# A minibinder at the helix and strand face of a p25-like protein

Our target is ribonuclease P protein subunit p25-like protein, isoform X1, from Paramacrobiotus metropolitanus. The site spans helices and neighbouring strands, mixing hydrophobic patches with polar and charged side chains.

Target sequence: MTLEERSGAESSRTMDNYEKGETVEKENNHREPFQHVSALRDDTPVITVRGGSKIQSLVDVALSKLRENIPEQQKFVIFYGSGPAINKTISCVEIFKRRVKDLYQINKLGFEEVEEIWNPKIEGLNVYVAYLLKVSRKIPALHVLLSKVPLPKDEPGYQQ

We start from this 63-residue binder, with two helices joined by an acidic loop: NEKEELLEQILQYFIKDIRKFAIKLEKDDDDDDDDDEEEEEDIEVIFGSLRQYASLLIQVIDQ

In silico complex, binder last:
């Protein structure tokens, strides 16, 4: 049984009795948008860009990953960002391309699903279990594949 | 409809970055006060970023 409780301020009635909790990202394979690319390895580095990330740190990680040679030297790196992180993802890619010349690039832009969990606001003791509210949202996401080897020029998202 | 939403989102990001670049380009006084992040975005990075936004917009339109 679920019990809603009001906050001390009355405003809109839609989410007044709830506060935003966790945002749960679905487990995503960020290599999947590029599964058709021959020679793409299952251990291809994926650099996840978030709003709090430092661009220089991400670029340094990406450079370090390309220098790894076990079992073989990496030929690809993927940059991924969603929602507000898309701006920083684009910046990371362009700054990385200043450090590593002659890269080929494929972009994949689309939506991904996330869940927001909203918790009821509880003031004082209650004898009832609060009901969680789950809200699904679509959020834009960008995947960028950078490659030291040529990519098919007719692939959707190929960028000269 | 989903196409229109994606276009709108990419345009918002594009406009945000254009404003950032315009502010950087309009500094005539050679001001050093806030250079830490901006020193990583030289003119080549700015043009590369604009090209990537254009490529993304074309990709969405062509779907």
């Amino acid at each position: 049984m679920t019990l809603e409780e009001r906050s001390g301020a009355e405003s809109s009635r839609t989410m007044d009795n709830y506060e935003k909790g966790e945002t749960v990202e679905k487990e995503n394979n960020h290599r999947e948008p590029f599964q058709h690319v021959s020679a793409l390895r299952d251990d291809t580095p994926v650099i996840t860009v978030r709003g709090g990330s430092k661009i220089q740190s991400l670029v340094d990680v990406a450079l370090s990953k390309l220098r790894e040679n076990i079992p073989e030297q990496q030929k690809f790196v993927i940059f991924y960002g969603s929602g507000p992180a898309i701006n920083k993802t684009i910046s990371c890619v362009e700054i990385f391309k200043r450090r590593v010349k002659d890269l080929y690039q494929i972009n994949k832009l689309g939506f991904e699903e996330v869940e927001e969990i909203w918790n009821p606001k509880i003031e004082g003791l209650n004898v009832y279990v609060a009901y969680l509210l789950k809200v699904s949202r679509k959020i834009p996401a960008l995947h960028v594949l950078l490659s030291k080897v040529p990519l098919p020029k007719d692939e959707p998202g190929y960028q000269q | 409809n989903e196409k229109e939403e994606l276009l709108e989102q990419i345009l918002q990001y594009f406009i945000k970055d254009i404003r950032k670049f315009a502010i950087k380009l309009e500094k005539d006084d050679d001001d050093d006060d806030d250079d830490d992040e901006e020193e990583e975005e030289d003119i080549e990075v700015i043009f590369g970023s604009l090209r990537q936004y254009a490529s993304l917009l074309i990709q969405v339109i062509d779907q």

All structures and binding changes here come from computation, not measurement. Each variant is compared with the best design so far, the reference, and substitutions are always in the binder.

## Where the two helices meet the target

We begin with D17N, in helix 1, where the aspartate packs against and hydrogen-bonds to target N87. Binding-wise, the variant is predicted to be impaired. The model cannot place it reliably, so no contacts explain the loss.

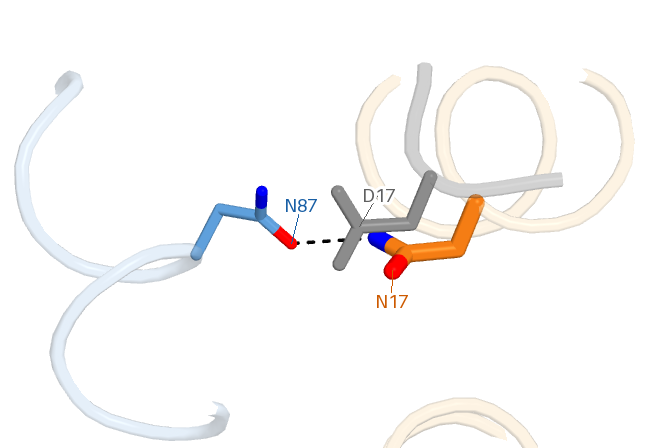
D17N beside target N87, with the old side chain gray, the new one orange and target residues blue. Here and below, any dashes link polar atoms that lie close in one sampled model; a bond that most other predictions lack is treated as absent in the text.

Next is E44Y/L56T, in helix 2. E44 forms a salt bridge with target R98, while L56 rests on target N107, L109 and L142. Introduced into the reference, the pair produces a large predicted loss in binding. No dependable pose emerges. Removing the charge or shrinking the hydrophobic contact could each be responsible.

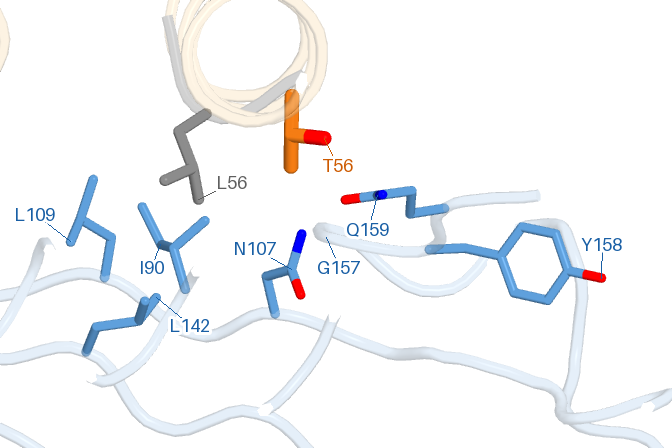
L56T with target N107, L109 and L142.

Now take Y13I/S49A. Y13 lies against target G83, I86, N87 and P140, hydrogen-bonding to the G83 backbone and, through its own backbone, to N87. S49 only grazes target I90 and E94. Provided both substitutions are present, the binder's hold is expected to tighten, and this becomes the reference. I13 keeps the packing on I86 and N87, and A49 remains peripheral. A compact side chain may suit position 13, or alanine may steady helix 2; we cannot separate the two.

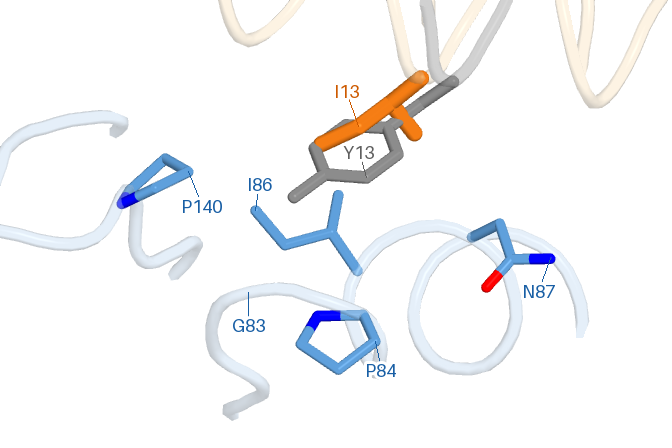
Y13I with target G83, I86, N87 and P140.

In L6F/E39L/G48R/Y53V, the old residues are widely spread: L6 on target L109, G110 and F111, the loop's E39 on target I95, G48 just reaching target E94, and Y53 on target I90. The predicted effect on the binder's hold? Much looser. With no trustworthy pose, we cannot single out a substitution.

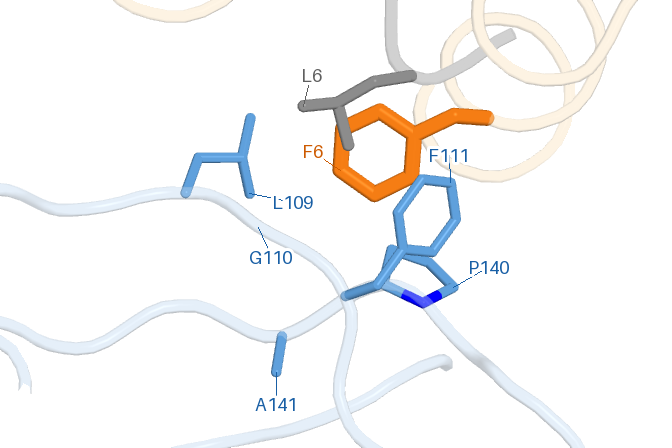
L6F with target L109, G110, F111 and P140.

## Helix 1 along the target's strands

E5L replaces a glutamate that packs on target F111 and pairs with target K138. Given this substitution, predicted binding stays about level, so we keep the reference. Leucine still touches F111 but cannot form the salt bridge, which suggests that this charge pair is dispensable.

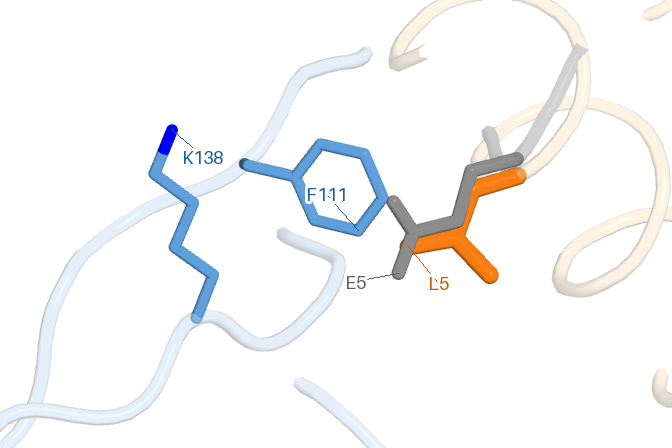
E5L with target F111 and K138.

Then comes Q9R/E41R/D42E/Y53P. Q9 sits on target F111 and P140, E41 has no lasting contact, D42 pairs with target R98, and Y53 meets target I90. The variant is predicted to be strongly affinity-lowering. Its placement is uncertain. Proline could disrupt helix 2, though three other substitutions accompany it.

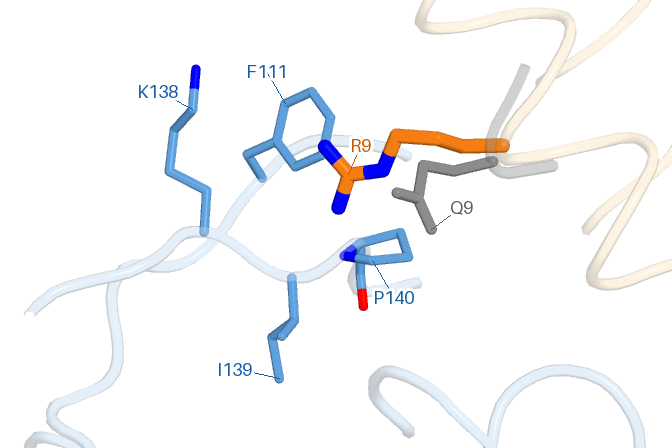
Q9R, laid onto the earlier design's pose, with target F111, K138 and P140.

I10L swaps one isomer for another at a position touching target L109. Binding-wise, this variant is predicted to be greatly improved, and it becomes the reference. L10 still touches L109, but its neighbours adjust. Binder L6 trades target L109 for P140, and binder I13 gains packing on target G83 and a backbone hydrogen bond to N87. Hydrogen bonds from binder D17 to target N87 and binder Q52 to target N107 disappear. Leucine branches farther from the backbone and favors helices, so it plausibly seats helix 1 better.

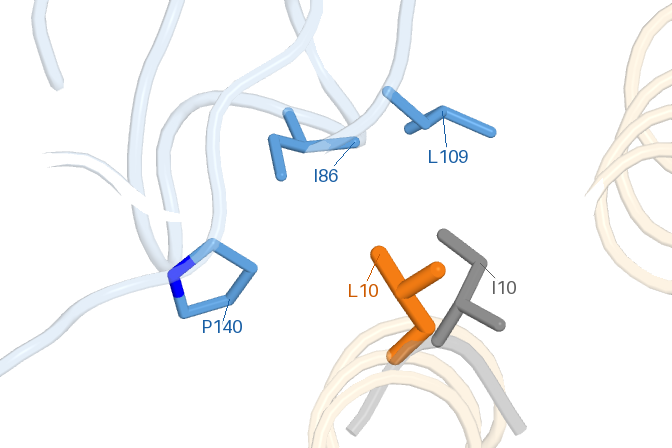
I10L with target I86, L109 and P140.

Consider E2K/E41Y/E44R/Q52E. E2 contacts target F111 and K138, E41 has no stable partner, and E44 hydrogen-bonds through its backbone to target R98. Q52 packs on target I90 and E94 and hydrogen-bonds to Q159. Introduced together, these produce a large loss in computed binding. There is no reliable pose, but three substitutions could bring like charges together, near target K138, R98 and E94.

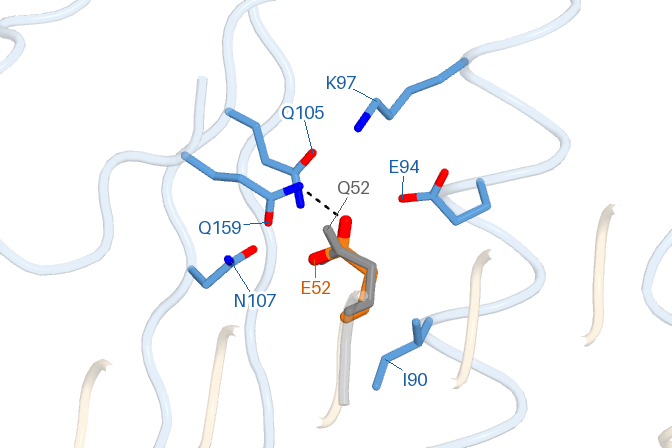
Q52E with target I90, E94 and Q159.

L6M/V45I alters two hydrophobic contacts: L6 on target G110, F111 and P140, and V45 on target I95. With both present, the hold is expected to loosen. M6 keeps the same partners and I45 adds target R98, while binder Q9 leaves target F111 and binder V60 leaves target L109. Flexible methionine may fit less snugly, but the contacts do not settle the cause.

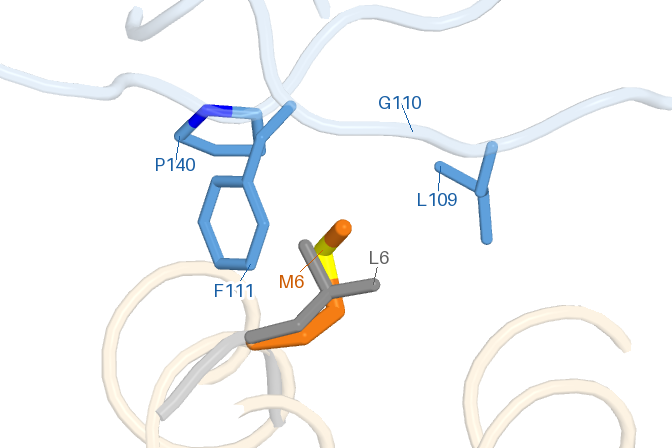
L6M with target G110, F111 and P140.

## Helix 2 and its surroundings

Our next variant is D17Q/D28I/V45I/S55K. D17 touches target N87, V45 touches target I95, and neither D28 nor S55 has a persistent contact. The modelled hold is tighter, and all four carry forward into the reference. Q17 stays on N87, I28 remains off the interface, I45 spans target E94, I95 and R98, and K55 reaches target Q159. Binder D42 also regains its salt bridge to R98. The broader packing may help, but V45I appeared in the previous variant too, so it cannot take the credit alone.

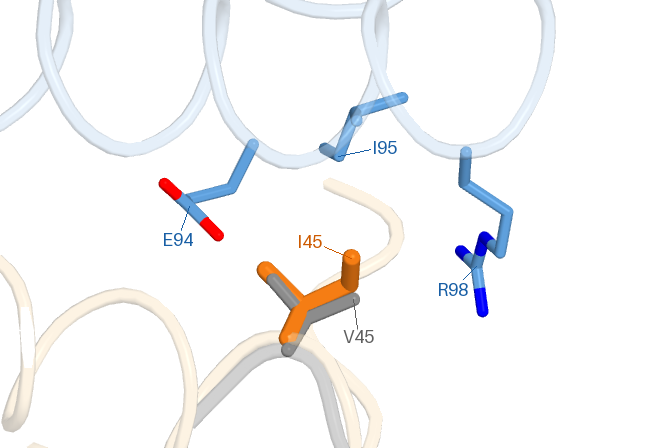
V45I with target E94, I95 and R98.

G48D/Q52S changes the glycine skimming target E94 and the glutamine contacting target I90, E94 and Q159. Given this pair, predicted binding drops sharply. D48 pairs with target R98 but sits close to the like-charged E94. S52 hydrogen-bonds to E94 and Q159 but gives up the packing. Repulsion and lost packing could both contribute.

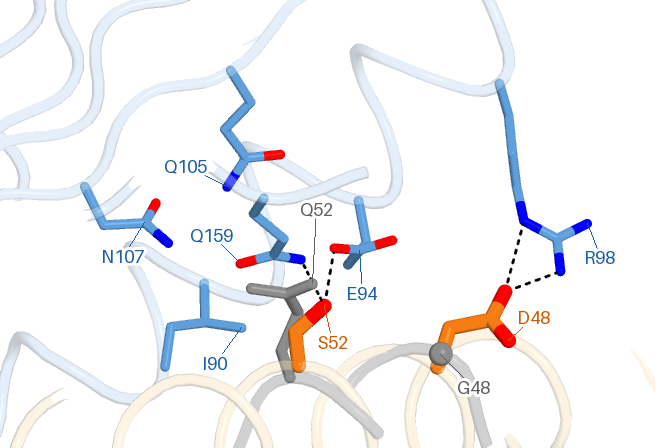
G48D/Q52S with target I90, E94, R98 and Q159.

K24E reverses a charge in helix 1, at a position with no consistent target contact. It is predicted to be roughly affinity-preserving, and the reference stands. E24 also stays clear of the target, which probably explains the tolerance. Binder E41 and D42 lose their bonds to target S91 and R98 at no evident cost.

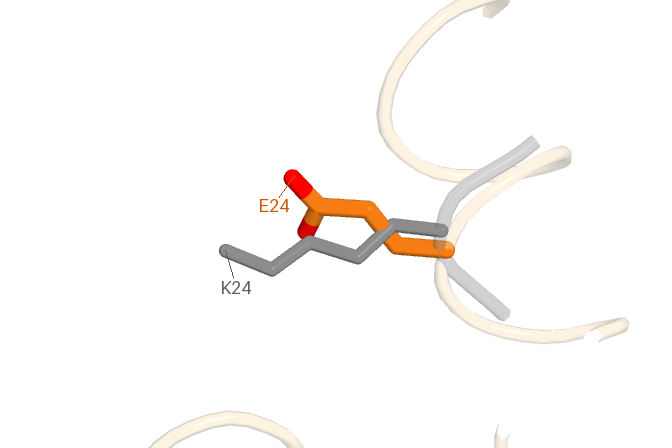
K24E, with no target residue close enough to draw.

Now we try Q52S alone, again replacing the glutamine on target I90, E94 and Q159. Binding-wise, the variant is predicted to be severely impaired. Serine hydrogen-bonds to E94 and Q159 yet no longer packs on I90 or E94, and binder E44 loses its salt bridge to target R98. Glutamine's length seems to supply something that short-range hydrogen bonds cannot replace.

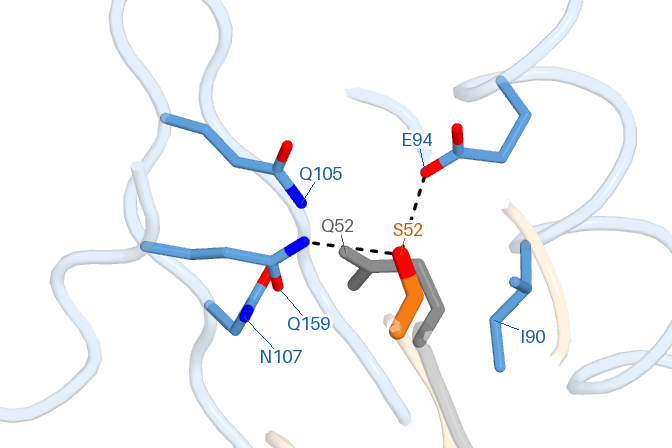
Q52S with target I90, E94 and Q159.

In F14Y/L56M, F14 starts on target I90, and L56 on target I90, N107, L109 and L142. Introduced into the reference, the pair produces a predicted loss in binding. Y14 has no sustained contact, and M56 lets go of L109. Both thin the hydrophobic packing, so either may be responsible.

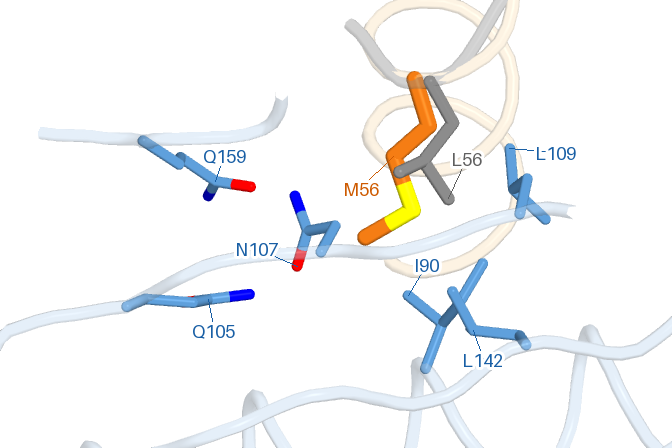
L56M with target I90, N107, L109 and L142.

## The acidic loop and the interface edges

Next comes L6N/E39L/E44Y/Q52R. L6 lies on target G110, F111 and P140, and E39 brushes target I55 and I95. E44 pairs with target R98, and Q52 meets target I90, E94 and Q159. With these four substitutions, the hold is expected to loosen greatly. The model finds no convincing pose. A polar asparagine on a hydrophobic patch is one suspect among several.

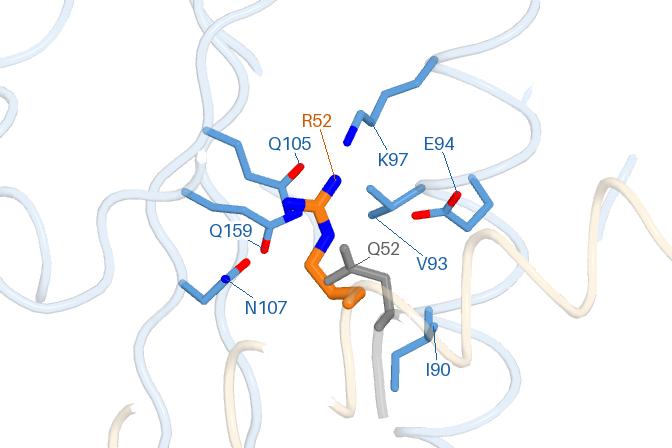
Q52R, laid onto the earlier design's pose, with target I90, E94 and Q159.

G48D by itself puts a carboxylate where glycine barely reaches target E94. The effect on the computed hold? Looser. D48 gains a salt bridge to target R98, but binder I13 loses target I86 and its backbone bond to N87, and binder F14 loses target I90. The added side chain may shift the binder, costing more than the bridge returns.

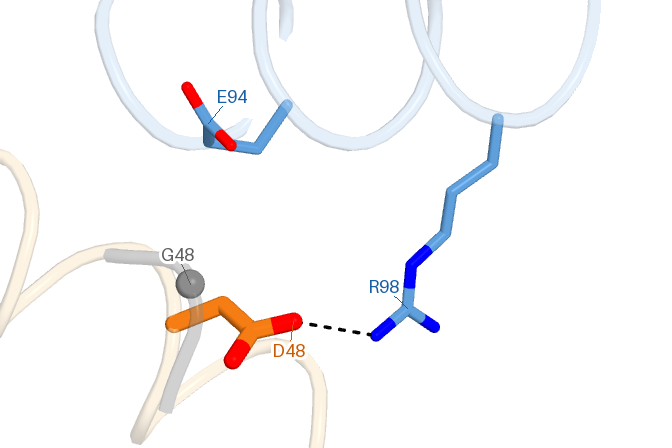
G48D with target E94 and R98.

In E2Y/E5Q/E41R/D42L, four acids are replaced. E2 and E5 lie on target F111, with E5 also pairing with target K138. E41 touches target I55 and hydrogen-bonds to S91, while D42 pairs with target R98. Given these substitutions, predicted binding drops steeply. Y2 and Q5 keep F111, and Y2 adds a hydrogen bond to its backbone, but the K138 bridge goes and both loop residues disengage. Those polar bonds have been lost before without penalty, so the overall loss of negative charge may matter more than any one pair.

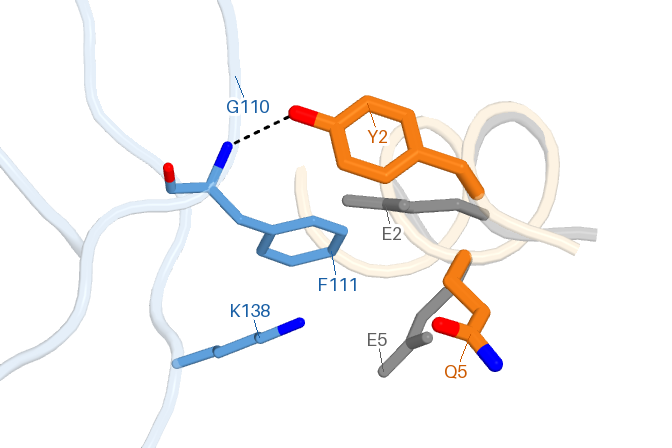
E2Y/E5Q with target G110, F111 and K138.

## The whole interface

The best design carries I10L/Y13I/D17Q/D28I/V45I/S49A/S55K. It is predicted to bind far better than the start, with a confidently modelled interface.

Its sequence is: NEKEELLEQLLQIFIKQIRKFAIKLEKIDDDDDDDDEEEEEDIEIIFGALRQYAKLLIQVIDQ

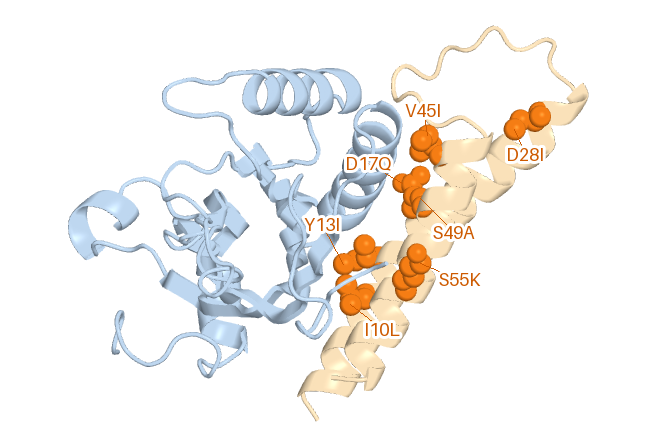
The final complex, with the target pale blue, the binder pale orange and side chains that differ from the start as orange spheres.

So what does this target want? The predictions favor hydrophobic packing from both binder helices. On helix 1, that means leucine at 10 against target L109, the clearest single gain. With less certainty, it also means leucine at 6 on target F111 and P140, isoleucine at 13 on target I86, and phenylalanine at 14 on target I90.

On helix 2, they favor glutamine at 52, long enough to pack on target I90 while bonding to Q159. Variants with several substitutions also support leucine at 56 against target L109 and L142, tyrosine at 53 on target I90, and acids at 41, 42 and 44 facing target S91 and R98. Binder positions 5 and 24 appear tolerant.

The predictions argue against serine at binder position 52, aspartate at 48 and asparagine at 17, and against trading established packing for an extra hydrogen bond or salt bridge.